# Design review: a minibinder against a TusA-related sulfurtransferase

Target, a TusA-related sulfurtransferase: MITMSESISPDETVDSRGAACPGPLMDLIGKVQDADPGTVIELQTSDSGSKGDVPEWIDEAGHELLDTVEHDDYWSIYVEKTD

Starting binder: SNYYVFRFKAKKGEVNVLAQKKGDYINLAARFRLKEETGEYELKGMVVKKASSKEDVEEFLEEMKEKLKEFEEEREEIYEKAKEFIEKAVKELQ

Predicted structure:
Amino acid sequence: MITMSESISPDETVDSRGAACPGPLMDLIGKVQDADPGTVIELQTSDSGSKGDVPEWIDEAGHELLDTVEHDDYWSIYVEKTD
Amino acid sequence: SNYYVFRFKAKKGEVNVLAQKKGDYINLAARFRLKEETGEYELKGMVVKKASSKEDVEEFLEEMKEKLKEFEEEREEIYEKAKEFIEKAVKELQ
Repeated sequence: MITMSESISPDETVDSRGAACPGPLMDLIGKVQDADPGTVIELQTSDSGSKGDVPEWIDEAGHELLDTVEHDDYWSIYVEKTD
Repeated sequence: SNYYVFRFKAKKGEVNVLAQKKGDYINLAARFRLKEETGEYELKGMVVKKASSKEDVEEFLEEMKEKLKEFEEEREEIYEKAKEFIEKAVKELQ
């Protein structure tokens, strides 16, 4: 039996597909600012610049990058607010 | 810190600003959203600038002022607070 890989179940999803840089990053920042510690947020973006910038911001902000999942025409970036 | 963020929740909408150091320049971005009668926000514009000089920052501020016209009577308060934020953030990031 082939079991599905464990997937992350986010507490909130931010759909920023179609937005150009830095829109997706700004959407994520706003959501993180409003979230409680421990909240898992999925950011959906189709912008390659934002896909690259989000991990940098998360590391600088002191939060945790959990996973980046590539789909056919967008990425899901999963982050956890740690404080 | 390599970044600073600003948020102003206005009656008519919301303004968000990011200042982030990117090597030799500072990435400046502002997002302007207006609140519809349904309660949902609609994106009305973005201003972005790779700022490596005072003139770049001044151009960014002028573009923000133009977009802020949509916020009517709150536009001057938003502008002054955003300008103060941007000038401080740029000084700290340099």

All structures here are predictions, and each outcome rests on a model's rating of the interface, not on a measurement.

## Round 1: R7K and K22R

Binder Arg7 and Lys22 formed salt bridges with target Asp34 and Asp53, respectively. With both edited, the variant ranked below the starting design, which remained the baseline. The model could not place it reliably. Both charges were preserved, so side-chain shape probably mattered at one or both positions.

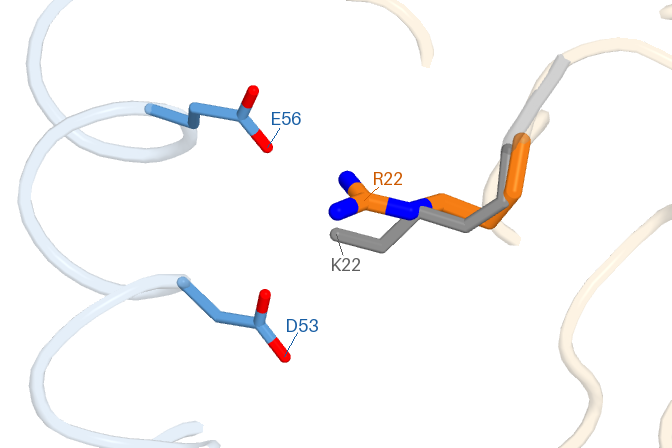
K22R overlaid on the earlier pose near target Asp53 and Glu56, with the old side chain gray, the new one orange and target residues blue. Each close-up shows one of several predicted models, with close polar atoms joined by dashes; some don't hold up in repeat predictions, and the text doesn't count them.

## Round 2: V5Y and V17I

Binder Val5, on strand 1, lay against target Ile29, while Val17, on strand 2, only grazed target Met26. The pair scored above the baseline and was carried forward. Tyr5 reached target Gln33 as well as Ile29, Ile17 stayed marginal, and binder Val48 left target Pro22. The ring's wider reach plausibly helped, though the edits were not separated here.

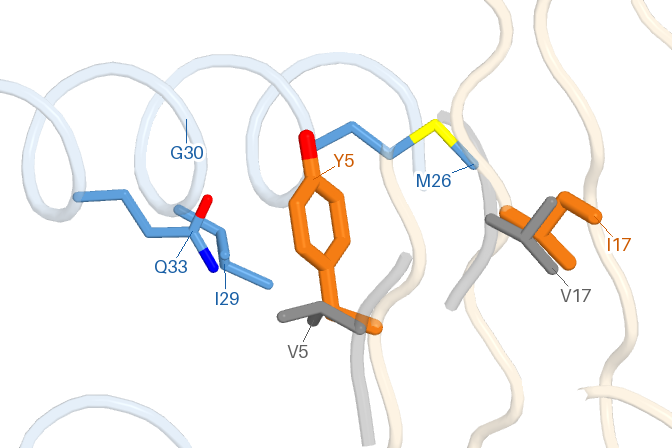
V5Y and V17I with target Met26, Ile29, Gly30 and Gln33.

## Round 3: R31Q

On strand 3, binder Arg31 rested on target Met26 and paired with target Asp27. Predicted affinity rose sharply, and this variant became the baseline. Gln31 kept the Met26 contact and hydrogen-bonded to Asp27, binder Arg33 took over the salt bridge, and binder Val48 returned to target Pro22. The smaller amide probably fitted better while leaving the acid a charged partner.

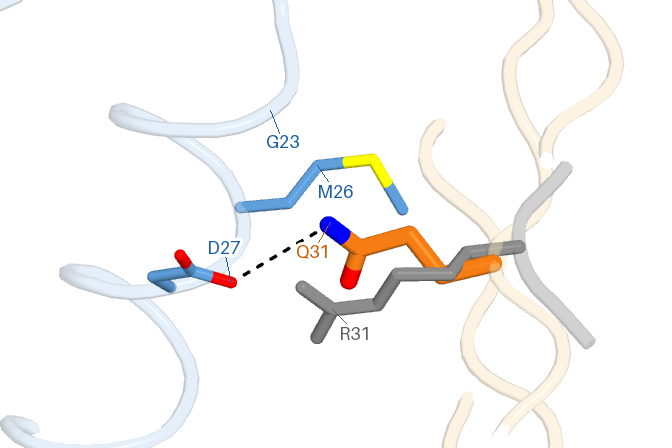
R31Q with target Gly23, Met26 and Asp27.

## Round 4: R7K

Besides bridging to target Asp34, binder Arg7 lay against target Gly30 and hydrogen-bonded to its backbone. The lysine variant was a poorer predicted binder. Only the salt bridge survived, suggesting that arginine's flat, hydrogen-bonding guanidinium group offered more than charge.

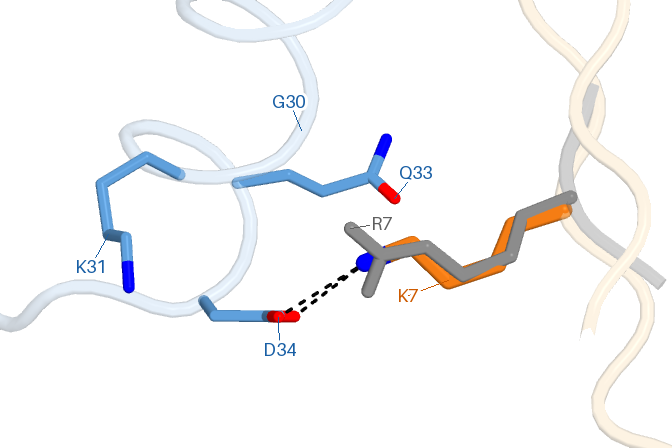
R7K with target Gly30, Lys31, Gln33 and Asp34.

## Round 5: N16Y and Q31Y

Binder Asn16 only brushed target Met26, whereas Gln31 sat against it and hydrogen-bonded to target Asp27. The variant scored far below the baseline. No dependable complex emerged. A ring at position 31 may have crowded the target helix, but N16Y could also have contributed.

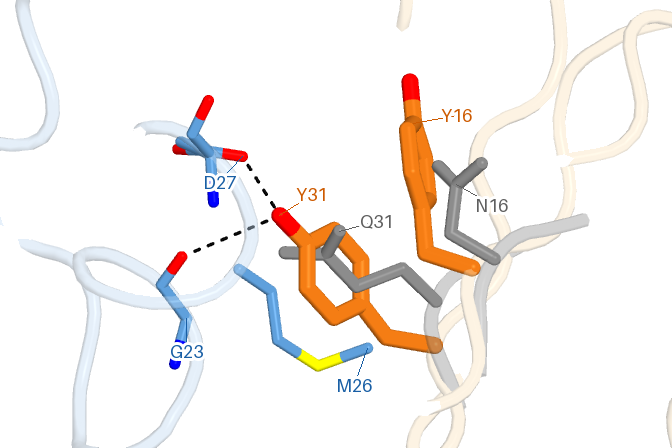
Q31Y and N16Y with target Gly23, Met26 and Asp27.

## Round 6: Q20E

Binder Gln20, on strand 2, made glancing contact with target Leu25. Glutamate ranked lower. Its contact was equally faint, so packing did not explain the result. Repulsion from the site's acidic residues was a possible cause.

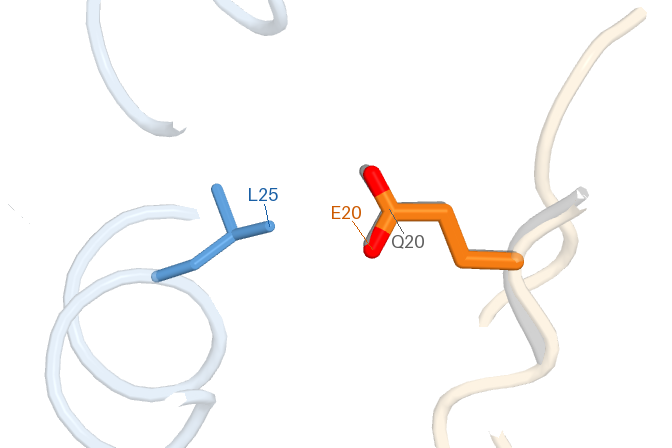
Q20E with target Leu25.

## Round 7: Y5I and A29Q

Binder Tyr5 covered target Ile29, Gly30 and Gln33, and binder Ala29, on strand 3, met target Pro22. Predicted affinity fell steeply. The model found no convincing arrangement, which could have reflected the lost ring, crowding at Pro22, or both.

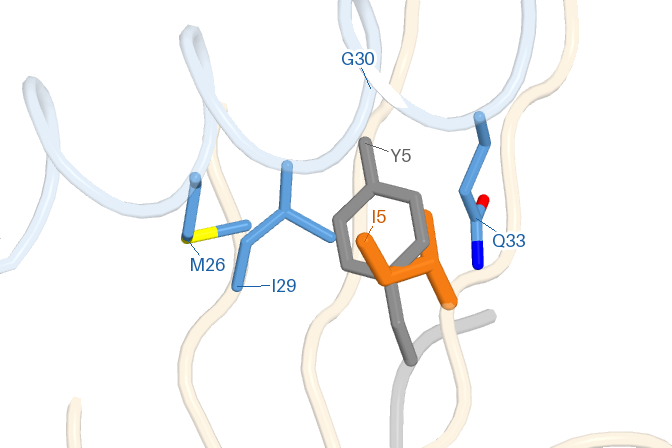
Y5I with target Met26, Ile29, Gly30 and Gln33.

## Round 8: M46V

From strand 4, binder Met46 reached target Pro22 and Gly23. The edit ranked worse than the baseline. Val46 held no consistent contact, and binder Tyr5 lost target Gly30. Valine was probably too short to reach the spot where the target's loop entered its helix.

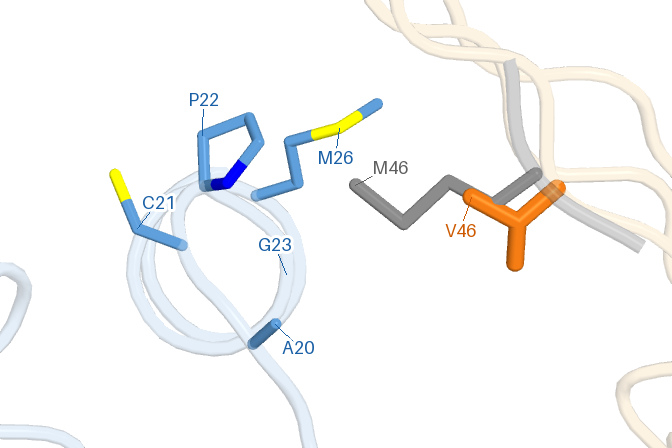
M46V with target Ala20, Cys21, Pro22, Gly23 and Met26.

## Round 9: Y5F and Q20V

Binder Tyr5 lay across target Ile29, Gly30 and Gln33, while Gln20 skimmed target Leu25. Together the edits gave a much poorer predicted binder, with no trustworthy placement. Each removed a polar group, and either loss might have been responsible.

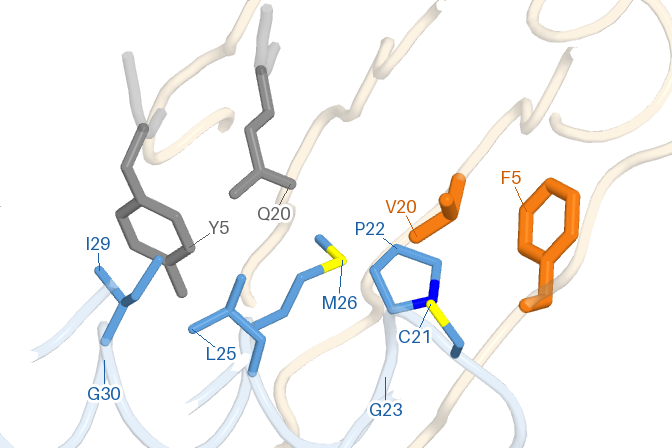
Y5F and Q20V overlaid on the earlier pose, with target residues including Leu25, Met26, Ile29 and Gly30.

## Round 10: A30F

Binder Ala30, on strand 3, had minimal contact with target Met26. Phenylalanine scored below the baseline and made no lasting target contact. Because side chains alternate sides along a strand, it probably pointed away from the interface and may have strained the binder's fold.

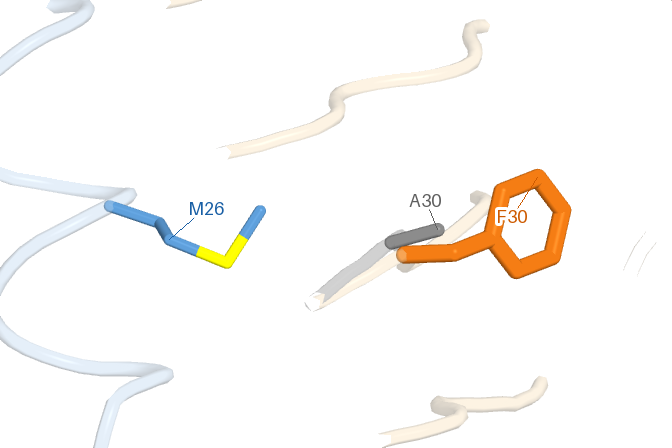
A30F with target Met26.

## Round 11: Y5V

This edit replaced the binder ring that spanned target Ile29, Gly30 and Gln33. Predicted affinity fell. Val5 reached only Ile29, and binder Arg7 no longer lay against Gly30. This isolated a benefit of tyrosine over valine, probably its broader coverage of the helix.

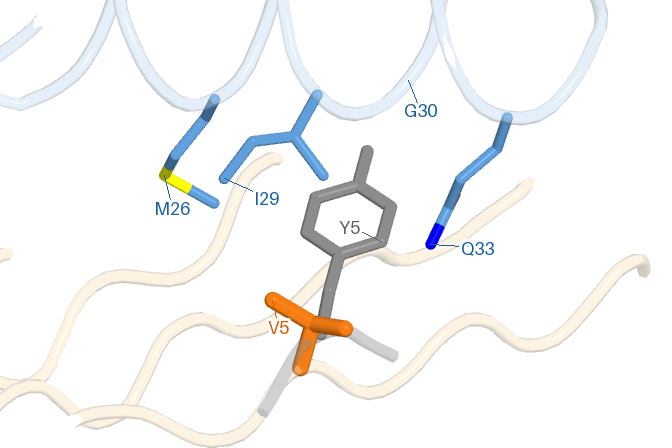
Y5V with target Met26, Ile29, Gly30 and Gln33.

## Round 12: A29F

The methyl group of binder Ala29 sat against target Pro22. With phenylalanine there, the design ranked far lower and could not be positioned with confidence. The space beside the proline was probably too tight for a ring.

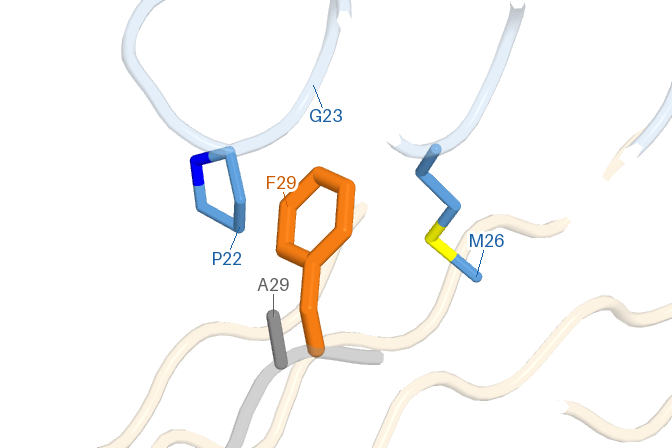
A29F with target Pro22, Gly23 and Met26.

## Round 13: Y5D and A29F

Binder Tyr5 contacted target Ile29, Gly30 and Gln33, and binder Ala29 contacted target Pro22. The variant scored far below the baseline, without a credible complex. A29F alone had already caused a large drop, so the effect of Y5D could not be read.

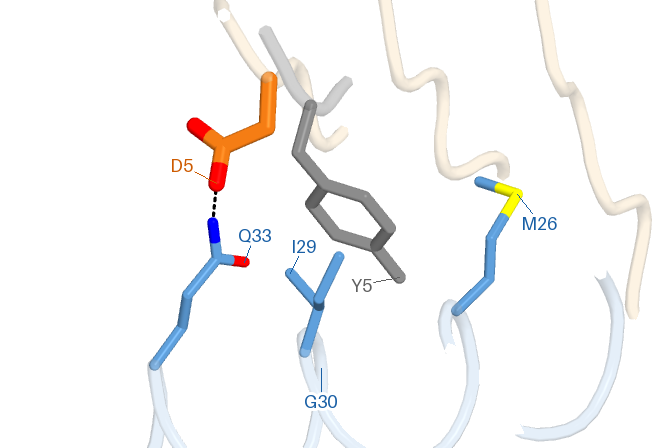
Y5D with target Met26, Ile29, Gly30 and Gln33.

## Round 14: Q20R

Binder Gln20 scarcely reached target Leu25. Arginine made a better predicted binder, which became the baseline. Arg20 lay along Leu25 and formed salt bridges with target Asp53 and Glu60. Binder Leu18 gained target Ile29 and binder Lys22 paired with target Glu56, although binder Arg7 lost its packing against target Gly30. A long, positive side chain apparently suited this acidic patch, consistent with the drop for glutamate.

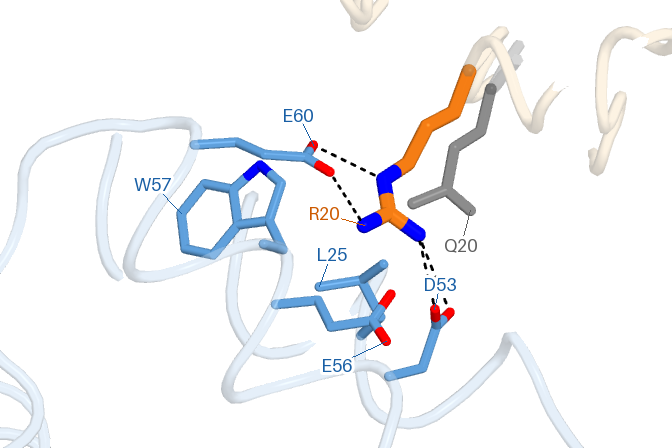
Q20R with target Leu25, Asp53, Glu56, Trp57 and Glu60.

## Round 15: Y3I and R7Y

On strand 1, binder Tyr3 leaned on target Trp57, and Arg7 engaged target Asp34 and the Gly30 backbone. The pair ranked far worse, and its placement was uncertain. Losing an aromatic contact, a salt bridge or both may have loosened this strand from the target.

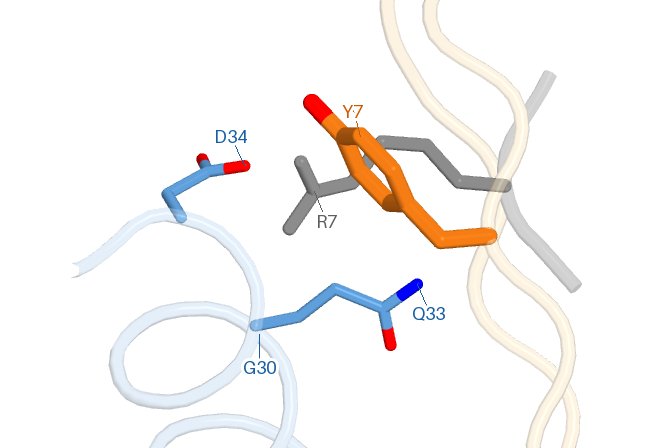
R7Y with target Gly30, Gln33 and Asp34.

## Round 16: R7E

Binder Arg7 donated a hydrogen bond to target Gly30 and paired with target Asp34. Predicted affinity fell when its charge was reversed. Glu7 found no stable partner, probably because Asp34 repelled it. Binder Gln31 also lost its hydrogen bond to target Asp27, while binder Tyr3 picked up target Ile29.

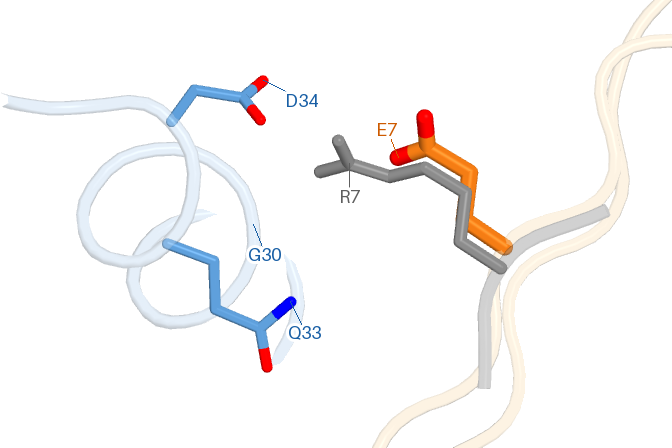
R7E with target Gly30, Gln33 and Asp34.

## Round 17: I17Y and Q31F

Binder Ile17 grazed target Met26, while Gln31 contacted both Met26 and target Asp27. The result was a much poorer predicted binder. Tyr17 stayed peripheral, Phe31 met target Gly23 and Met26 but could not hydrogen-bond to Asp27, and binder Asn2 lost its bond to target Glu60. As in round 5, a ring at position 31 was suspect but was not tested alone.

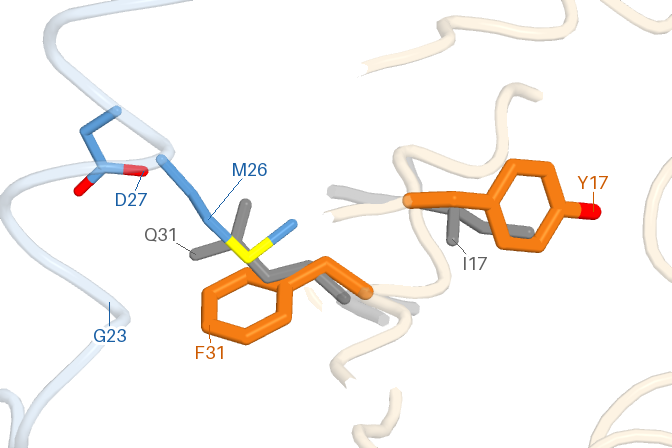
Q31F and I17Y with target Gly23, Met26 and Asp27.

## Round 18: L18F

Binder Leu18, on strand 2, nestled against target Met26 and Ile29. Phenylalanine ranked lower, even though it added target Pro22 and Leu25, and binder Tyr3 and Met46 gained contacts. Binder Arg20 lost target Leu25 and Asp53, and binder Asn2 lost target Glu60. The ring may have displaced Arg20, costing more than the extra packing returned.

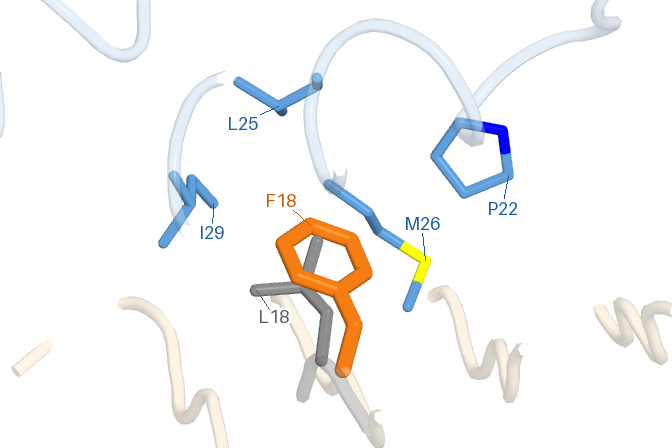
L18F with target Pro22, Leu25, Met26 and Ile29.

## Round 19: L18V

This edit shortened binder Leu18 where it met target Met26 and Ile29. The variant scored below the baseline. Val18 kept both contacts, and binder Tyr3, Arg20 and Met46 gained others, but Arg20 left target Leu25 and binder Ala29 left target Pro22. The sheet may have settled less favorably around the shorter side chain.

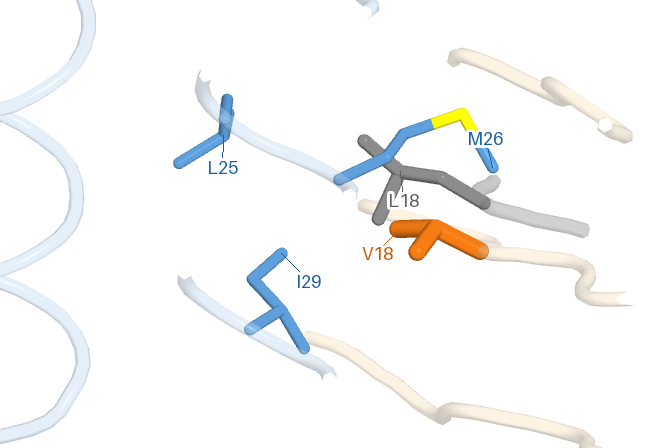
L18V with target Leu25, Met26 and Ile29.

## The best design and what the predictions favor

The round 14 variant, carrying V5Y, V17I, Q20R and R31Q, ranked highest and far above the start, with a confidently predicted interface.

Final binder: SNYYYFRFKAKKGEVNILARKKGDYINLAAQFRLKEETGEYELKGMVVKKASSKEDVEEFLEEMKEKLKEFEEEREEIYEKAKEFIEKAVKELQ

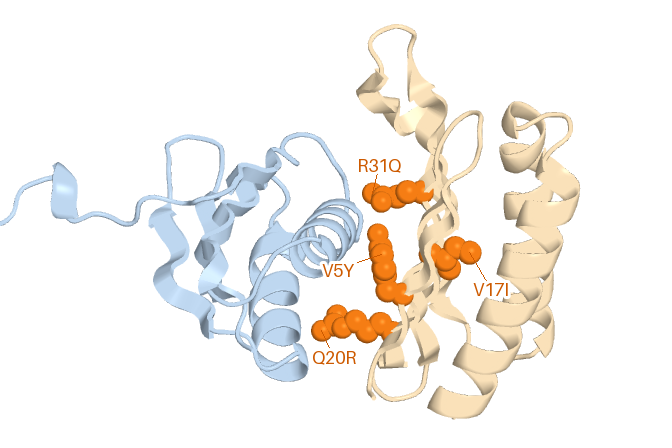
The final complex, with the target pale blue, the binder pale orange and side chains that differ from the start as orange spheres.

At the center, the predictions favored closely fitted packing: binder Tyr5 across target Ile29, Gly30 and Gln33, a medium-sized Leu18 on target Met26 and Ile29, and a small Ala29 against target Pro22. Binder Tyr3 on target Trp57 and Val48 on target Pro22 extended this surface, though neither was tested alone. Methionine outranked valine at binder position 46, despite not being among the final contacts.

Around that center, they favored positive or polar binder partners for the target's acids: Arg7 for Asp34, Arg20 and Lys22 for the patch of Asp53, Glu56 and Glu60, and a neutral Gln31 beside Arg33 for Asp27.

They disfavored glutamate at binder positions 7 and 20, lysine at 7, valine at 5 or 18, phenylalanine at 18, 29 or 30, and arginine or, less certainly, an aromatic ring at 31.